Antibody Fv variants against a bacterial DUF503 domain-containing protein

Target, a bacterial DUF503 domain-containing protein: MVIGALLVDIHLPESCSLKAKRQHLRRLKDRLRNKLNVSIAEVGNNQLWQRTTVGICMIANEKRFVNQVLSKAVKQISEENGIVILDYSMEFF

Starting Fv, each chain numbered sequentially: VH: QVQLVQSGAEVKKPGASVKVSCKAFGYTFTDHVIHWVRQAPGQGLEWVGWILPGNGKKRYAQKFQGRVTMTRDTSISTAYMELSRLRSDDTAVYYCARGPGLALDYMLSWGQGTMVTVSS VL: DIQMTQSPSSVSASVGDRVTIACQASQYISKDLNWYQQRPGKAPQLLIYKASTLQSGVPSRFSGSGSGTDFTLTINSLQPEDFATYYCQQGYNDLLTFGGGTKLEIK

Computed backbone of the complex, before any changes:
């Protein structure tokens, strides 16, 4: 059993309010859930208009598979319009 | 093992354009951001912009907006920076640099630099 | 844009000295501050990222500290190969900016 955890530090350079940020993040979270078997939440910088930290996790039998899915999540976030990744980290348990 | 190899020195007249290439070796080209940074003789480093080679997303420093175009050809693992309407204060060494994956915040591997001289 | 101010612009020091270089951001940047070394005629090289984490292969005589707006790079026991120019750079947003540089001359 392998649990993977991914933290992604995100900049939203065009976000002009907390409401605009939350609407964008909701769409992003929904797209990730629709394509990947992951849990996702905003876990830091919640009060900033243009920054957020999202947490993403999943569980499976093989580390290679968990790594593949979490890596797809990073790539999908990097492709999102109006979002850039400043930093990210993965851990496996 | 990781290496960024840039095109050779260029001499241009004011008003011309220059296109500098940066070929990547030793890693998966589409997995890392590419930054462009310039340095005029005797001066400091100046960030020009970034490009994500996998999807072509990019952003330029405001000073260069409208004059710089960053592109890439993933089939030959090569990034390009084109600067138009050159003037003498564009004389500089132009570097490409690879980031730590798809994250933007710092630069790990640097090309050797390309000297661009703009003179009449 | 986030402006980065380095001080001093140059410093002369002897081998074995302790040298401290300052970098100040025009706004809060958390710990998203990186340091580069550039030897004459060479491309820059990353020394420190996220304010205080040494890049692989960087000697332990280099250290970084700070958070928010004020950051320092410290070189303990200066060596002849440390003759170079040092730059800070913020990574808090997607419009990266460098400090003006600090030239270290060893005498």
């Amino acid at each position: 059993m392998v649990i993977g955890a991914l933290l992604v530090d995100i900049h939203l350079p065009e976000s002009c309010s907390l409401k605009a940020k939350r609407q964008h993040l909701r769409r992003l979270k929904d797209r990730l859930r629709n394509k990947l078997n992951v849990s996702i939440a905003e876990v830091g910088n919640n009060q900033l208009w243009q920054r957020t930290t999202v947490g993403i996790c999943m569980i499976a039998n093989e580390k290679r598979f968990v790594n593949q899915v979490l890596s797809k999540a990073v790539k999908q976030i990097s492709e999102e319009n109006g979002i850039v990744i400043l930093d990210y980290s993965m851990e496996f348990f | 093992q990781v290496q960024l190899v840039q095109s050779g020195a260029e001499v241009k007249k004011p008003g011309a354009s220059v296109k500098v290439s940066c070929k990547a070796f030793g890693y998966t080209f589409t997995d890392h951001v590419i930054h462009w940074v310039r340095q005029a003789p005797g001066q400091g480093l100046e960030w020009v912009g970034w490009i994500l080679p996998g999807n072509g997303k990019k952003r330029y420093a405001q000073k260069f907006q409208g004059r710089v175009t960053m592109t890439r050809d993933t089939s030959i693992s090569t990034a390009y920076m084109e600067l138009s309407r050159l003037r003498s204060d564009d004389t500089a060494v132009y570097y490409c640099a690879r980031g730590p994956g798809l994250a933007l915040d710092y630069m790990l591997s640097w090309g050797q630099g390309t000297m661009v001289t703009v003179s009449s | 844009d986030i402006q980065m101010t380095q001080s001093p612009s140059s410093v002369s020091a002897s081998v074995g000295d302790r040298v401290t270089i300052a970098c100040q951001a025009s706004q809060y940047i958390s710990k998203d501050l990186n340091w580069y070394q550039q030897r004459p005629g060479k491309a820059p090289q990353l020394l420190i990222y996220k304010a205080s984490t040494l890049q692989s292969g960087v000697p332990s005589r280099f250290s970084g500290s700070g958070s928010g707006t004020d950051f320092t790079l410290t070189i303990n026991s200066l060596q002849p190969e440390d003759f170079a120019t040092y730059y800070c750079q913020q990574g808090y947003n997607d419009l990266l900016t460098f400090g003006g540089g600090t030239k270290l001359e060893i005498k």

All structures and changes in binding were computed predictions, and none was checked by experiment.

1. Following heavy-chain L104M, predicted binding to the target was sharply reduced. In the parent sequence, this CDR-H3 leucine rested against target V84 and shared a backbone hydrogen bond with target I85, both in a strand. The variant could not be placed reliably on the target, so its contacts were unknown. Branched leucine may have steadied the backbone pairing better than flexible methionine could. Leucine was kept.

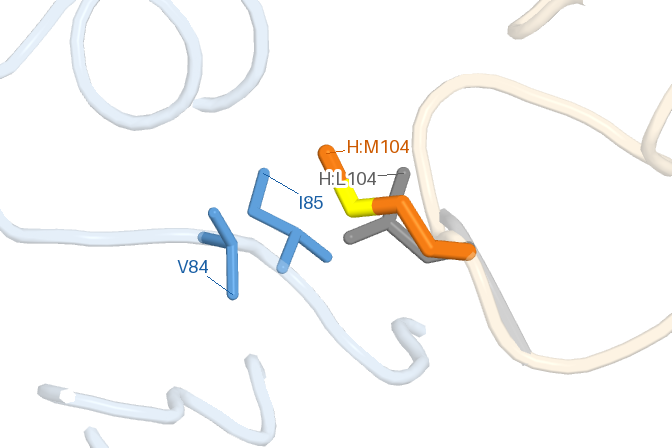
Heavy-chain L104M laid onto the parent pose near target V84 and I85, with the old side chain gray, the new one orange and target residues blue. Only one of the repeated predictions is pictured each time, with dashes for its possible hydrogen bonds; the discussion ignores those that don't recur across predictions.

2. The heavy-chain W50Q variant, set against the parent sequence, was a much weaker predicted binder. The CDR-H2 tryptophan had also lain against target V84, and with glutamine no dependable complex emerged. A smaller, polar side chain probably could not replace the broad ring covering that valine. The substitution was dropped.

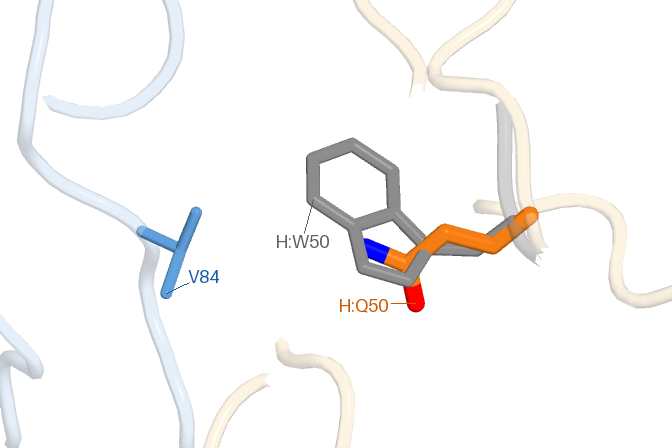
Heavy-chain W50Q laid onto the parent pose, beside target V84.

3. Scored light-chain D94Q. Predicted verdict: a large loss. The CDR-L3 aspartate had touched target H11, P13 and V84, with its backbone hydrogen-bonded to H11. Glutamine added length and removed the charge, but the variant's placement was too uncertain to show which mattered. The parent sequence stood.

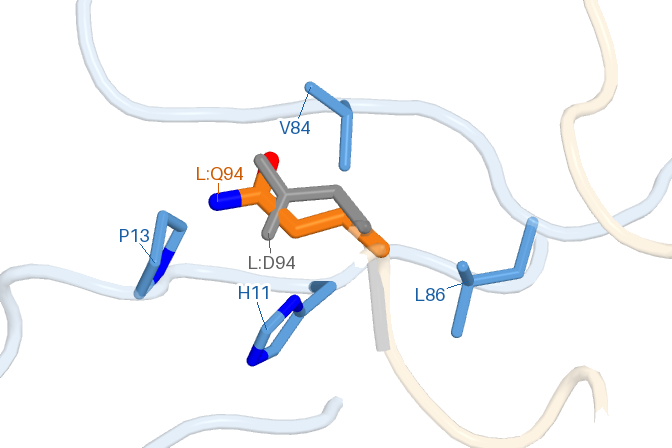
Light-chain D94Q with target H11, P13, V84 and L86.

4. With heavy-chain L102Y in place, the target was predicted to be engaged better than by the parent sequence. The CDR-H3 leucine had sat against V74, K75 and S78 on a target helix. Tyrosine preserved those contacts and also reached target Y88 on a strand, suggesting that the larger ring filled the space between helix and strand more fully. Elsewhere, light-chain D32 was no longer close to the like-charged target D9. The substitution entered the parent sequence.

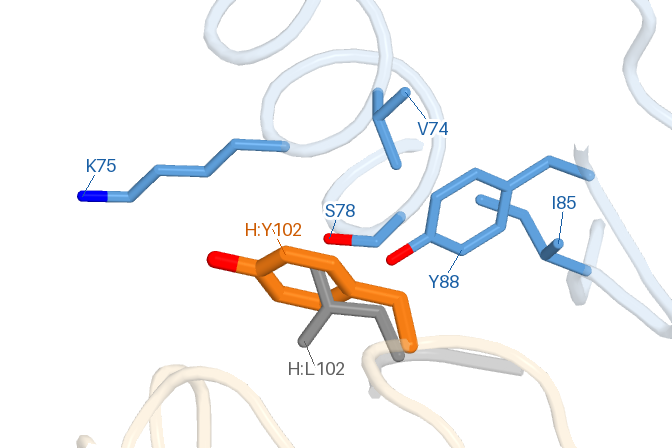
Heavy-chain L102Y with target V74, K75, S78, I85 and Y88.

5. Following light-chain D94F, modelled binding was reduced. In the updated parent, aspartate touched target V84 and made its backbone hydrogen bond to target H11. Phenylalanine spread across target H11, P13 and V84 but lost that bond, and light-chain D32 again lay near target D9. Added nonpolar contact apparently did not make up for removing a short, acidic residue. Aspartate stayed.

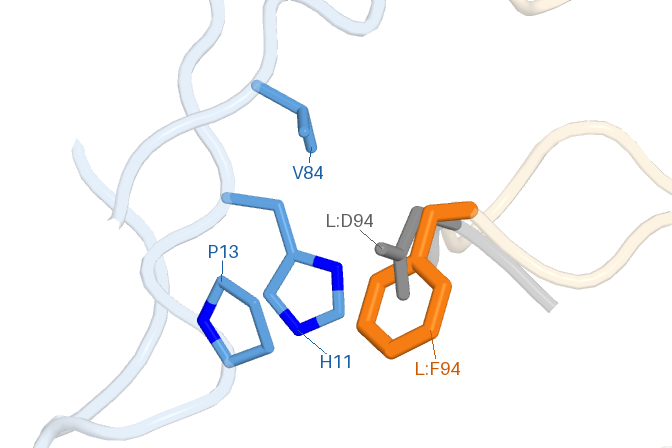
Light-chain D94F beside target H11, P13 and V84.

6. The light-chain Y92L variant was a weaker predicted binder than the parent sequence. The CDR-L3 tyrosine had leaned on target R51 and hydrogen-bonded to it through the backbone. Leucine kept only the bond. Light-chain D94 also lost its bond to target H11, while heavy-chain L104 gained contact with target I85. Aromatic rings pair well with arginine's flat, charged end, so the missing ring was a plausible cause. The variant was set aside.

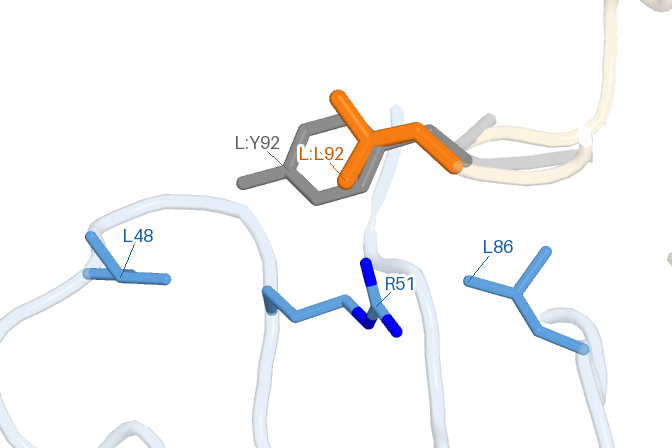
Light-chain Y92L with target L48, R51 and L86.

7. Scored light-chain Y92D. Predicted verdict: a large loss. An aspartate might in principle have formed a salt bridge with target R51, but no trustworthy bound arrangement was obtained. Together with the leucine result, this suggested that the position needed a broad ring against the arginine, which an opposite charge could not replace. Tyrosine was retained.

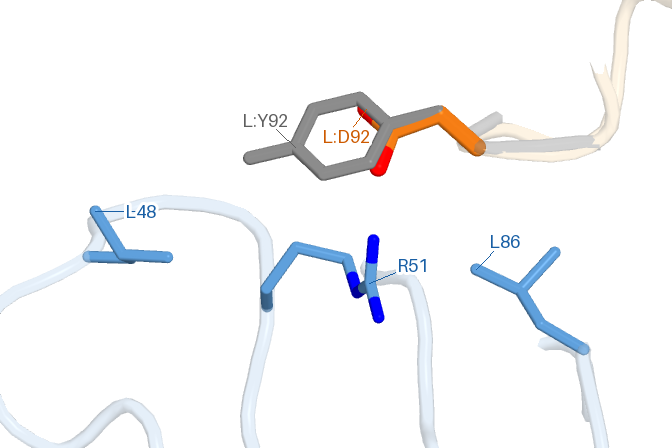
Light-chain Y92D laid onto the parent pose, near target L48, R51 and L86.

8. With heavy-chain P100K in place, computed engagement of the target was better than with the parent sequence. The CDR-H3 proline had only grazed target Y88. Lysine formed a salt bridge with target D87 and a hydrogen bond to the backbone of Y88. Its reach and positive charge likely put an almost idle position to use against this acidic stretch of strand. The substitution was carried forward alongside heavy-chain L102Y.

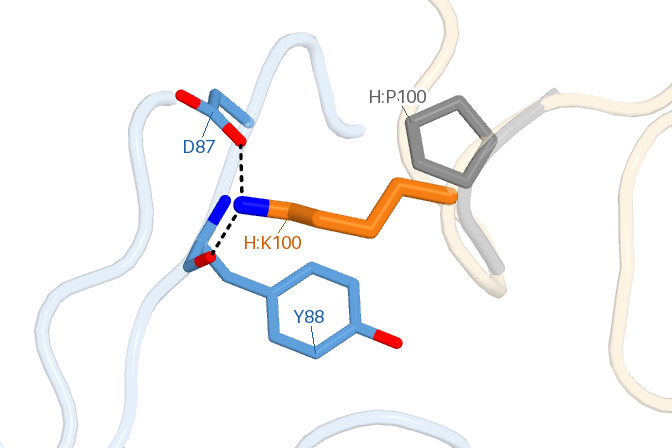
Heavy-chain P100K with target D87 and Y88.

9. Following heavy-chain A103S, predicted binding was reduced. The CDR-H3 alanine had nestled against target D87 and Y88. Serine traded that packing for a hydrogen bond to D87, and heavy-chain L104 picked up contact with target I85. The new bond may not have repaid the cost of taking a hydroxyl out of water and disturbing a close fit. Alanine remained.

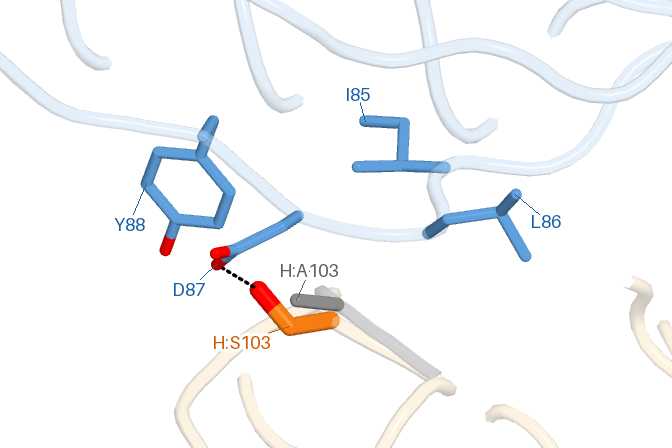
Heavy-chain A103S beside target I85, L86, D87 and Y88.

10. The heavy-chain D105E variant, set against the parent sequence, was a roughly equivalent binder in the prediction. At this CDR-H3 position, both residues shared a backbone hydrogen bond with target L86 and put a negative charge near target D87. Glutamate added some packing against L86, but the unchanged bond and unrelieved repulsion probably mattered more. It was not adopted.

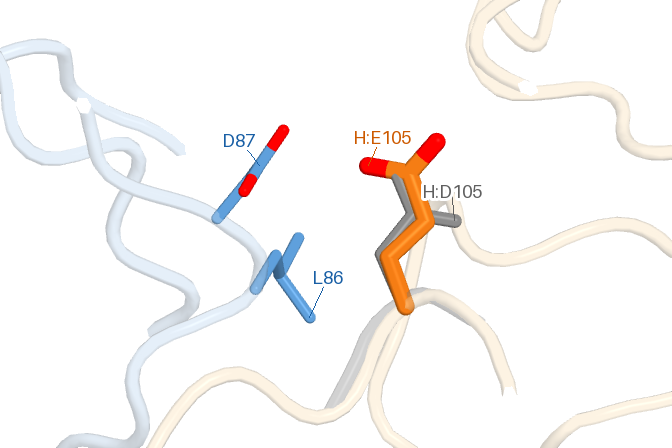
Heavy-chain D105E with target L86 and D87.

11. Scored heavy-chain Y106R. Predicted verdict: a gain. The CDR-H3 tyrosine had made only glancing contact with target D87, whereas arginine formed a salt bridge to it. Neighbouring heavy-chain D105 also settled against D87. As at heavy-chain position 100, a long basic side chain seemed to suit this acid, and it may have offset the nearby charge of D105. The substitution joined the parent sequence.

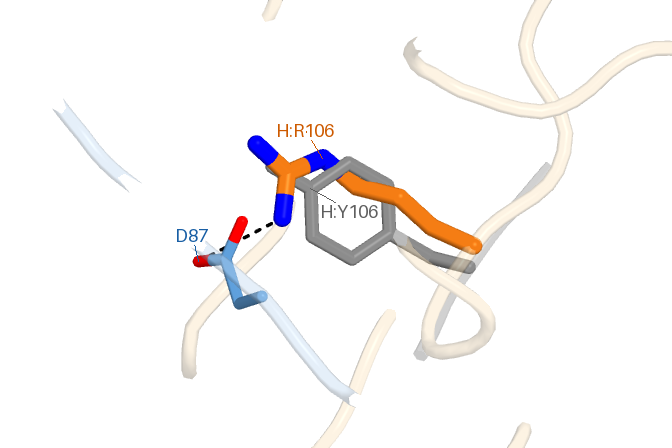
Heavy-chain Y106R beside target D87.

12. With light-chain D94T in place, the target was predicted to be engaged less well than by the parent sequence. Threonine kept the backbone bond to target H11 and the contact with target V84, and added packing against H11. Heavy-chain L104 also gained contact with target I85. These contacts did not explain the decline. Glutamine, phenylalanine and threonine all lacked aspartate's charge, a possible common cause. The parent sequence was unchanged.

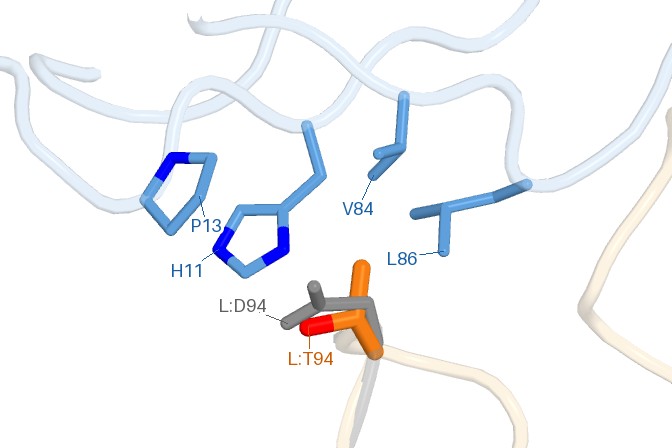
Light-chain D94T with target H11, P13, V84 and L86.

13. Following light-chain Y92W, computed binding was essentially unaltered. Like tyrosine, tryptophan lay against target R51 and held the backbone hydrogen bond to it. It also reached L48 in a target loop, without evident benefit. Given the losses with leucine and aspartate, an aromatic face appeared to be the useful feature. Tyrosine stayed in the parent sequence.

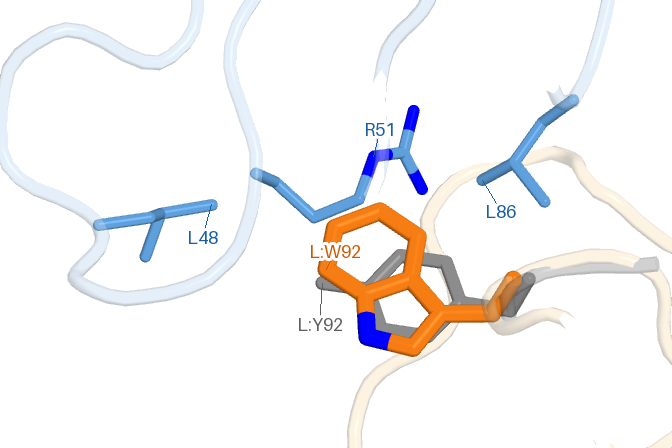
Light-chain Y92W near target L48, R51 and L86.

14. The light-chain D32S variant was predicted to bind about as well as the parent sequence. The CDR-L1 aspartate had formed a salt bridge with target R51, while serine made no persistent contact. Light-chain D94 also lost its bond to target H11. The contacts left the tolerance unexplained, although salt bridges can contribute little once the cost of shedding water is paid. Serine was not carried forward.

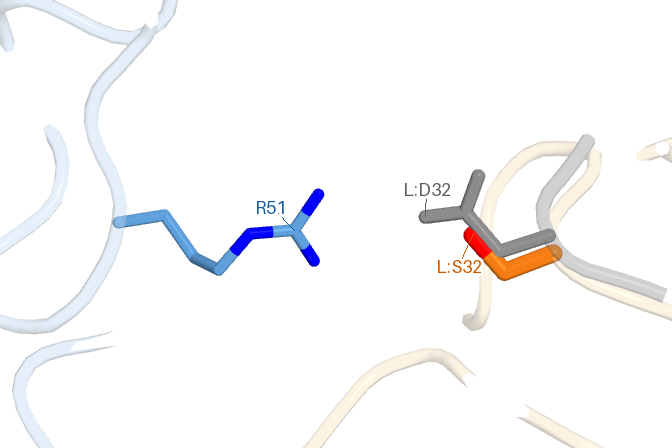
Light-chain D32S beside target R51.

15. Scored heavy-chain A103W. Predicted verdict: a large loss. Alanine had fitted against target D87 and Y88, and the tryptophan variant gave no reliable binding geometry. The bulky ring probably lacked room there. With serine also unfavorable, the site appeared to suit a side chain both small and nonpolar. Alanine was kept.

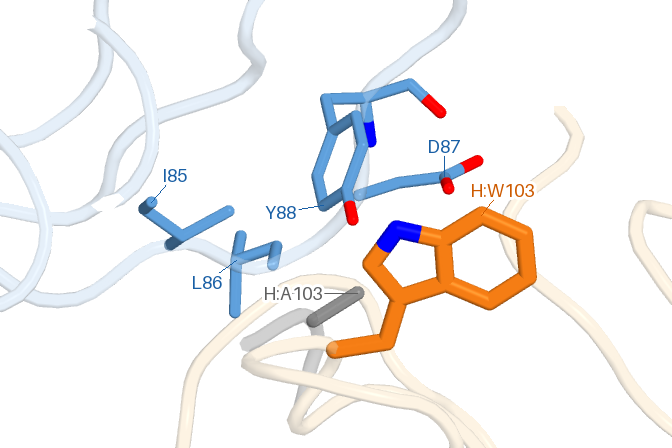
Heavy-chain A103W with target I85, L86, D87 and Y88.

The best design overall carried heavy-chain P100K+L102Y+Y106R and the starting light chain. Its interface was modelled with confidence, and its predicted binding was far better than that of the starting Fv.

Final sequence: VH: QVQLVQSGAEVKKPGASVKVSCKAFGYTFTDHVIHWVRQAPGQGLEWVGWILPGNGKKRYAQKFQGRVTMTRDTSISTAYMELSRLRSDDTAVYYCARGKGYALDRMLSWGQGTMVTVSS VL: DIQMTQSPSSVSASVGDRVTIACQASQYISKDLNWYQQRPGKAPQLLIYKASTLQSGVPSRFSGSGSGTDFTLTINSLQPEDFATYYCQQGYNDLLTFGGGTKLEIK

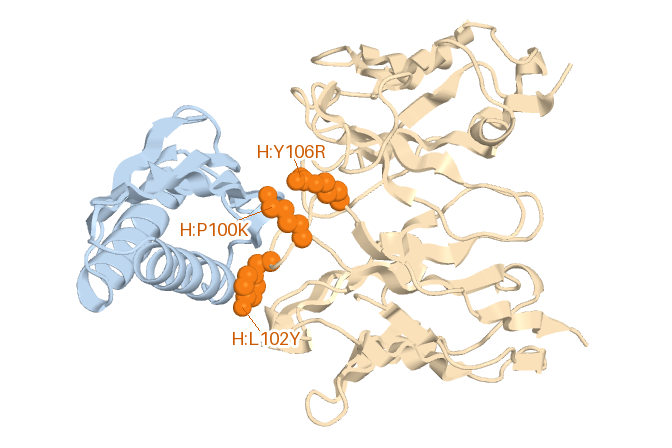
The whole final complex, with the target pale blue, the binder pale orange and the side chains of heavy-chain P100K+L102Y+Y106R as orange spheres.

For this target, the predictions favored a CDR-H3 that paired its backbone with target I85 and L86 through heavy-chain positions 104 and 105. Around that pairing, they favored long basic side chains at heavy-chain 100 and 106, which joined light-chain K50 in salt bridges to target D87. Tyrosine was preferred to leucine at heavy-chain 102 against the helix, and heavy-chain W50 and L104 supplied nonpolar cover for target V84. Heavy-chain K57 bonded to the target backbone at S78, E80 and I83, but was never varied. On the light chain, the predictions favored tyrosine or tryptophan at 92 against target R51, and aspartate at 94 beside target H11.

Heavy-chain D105E and light-chain D32S were tolerated without gain. The predictions argued against bulk or a hydroxyl at heavy-chain 103, methionine at heavy-chain 104, glutamine at heavy-chain 50, loss of the ring at light-chain 92, and each replacement tried for light-chain D94, even those that added contact.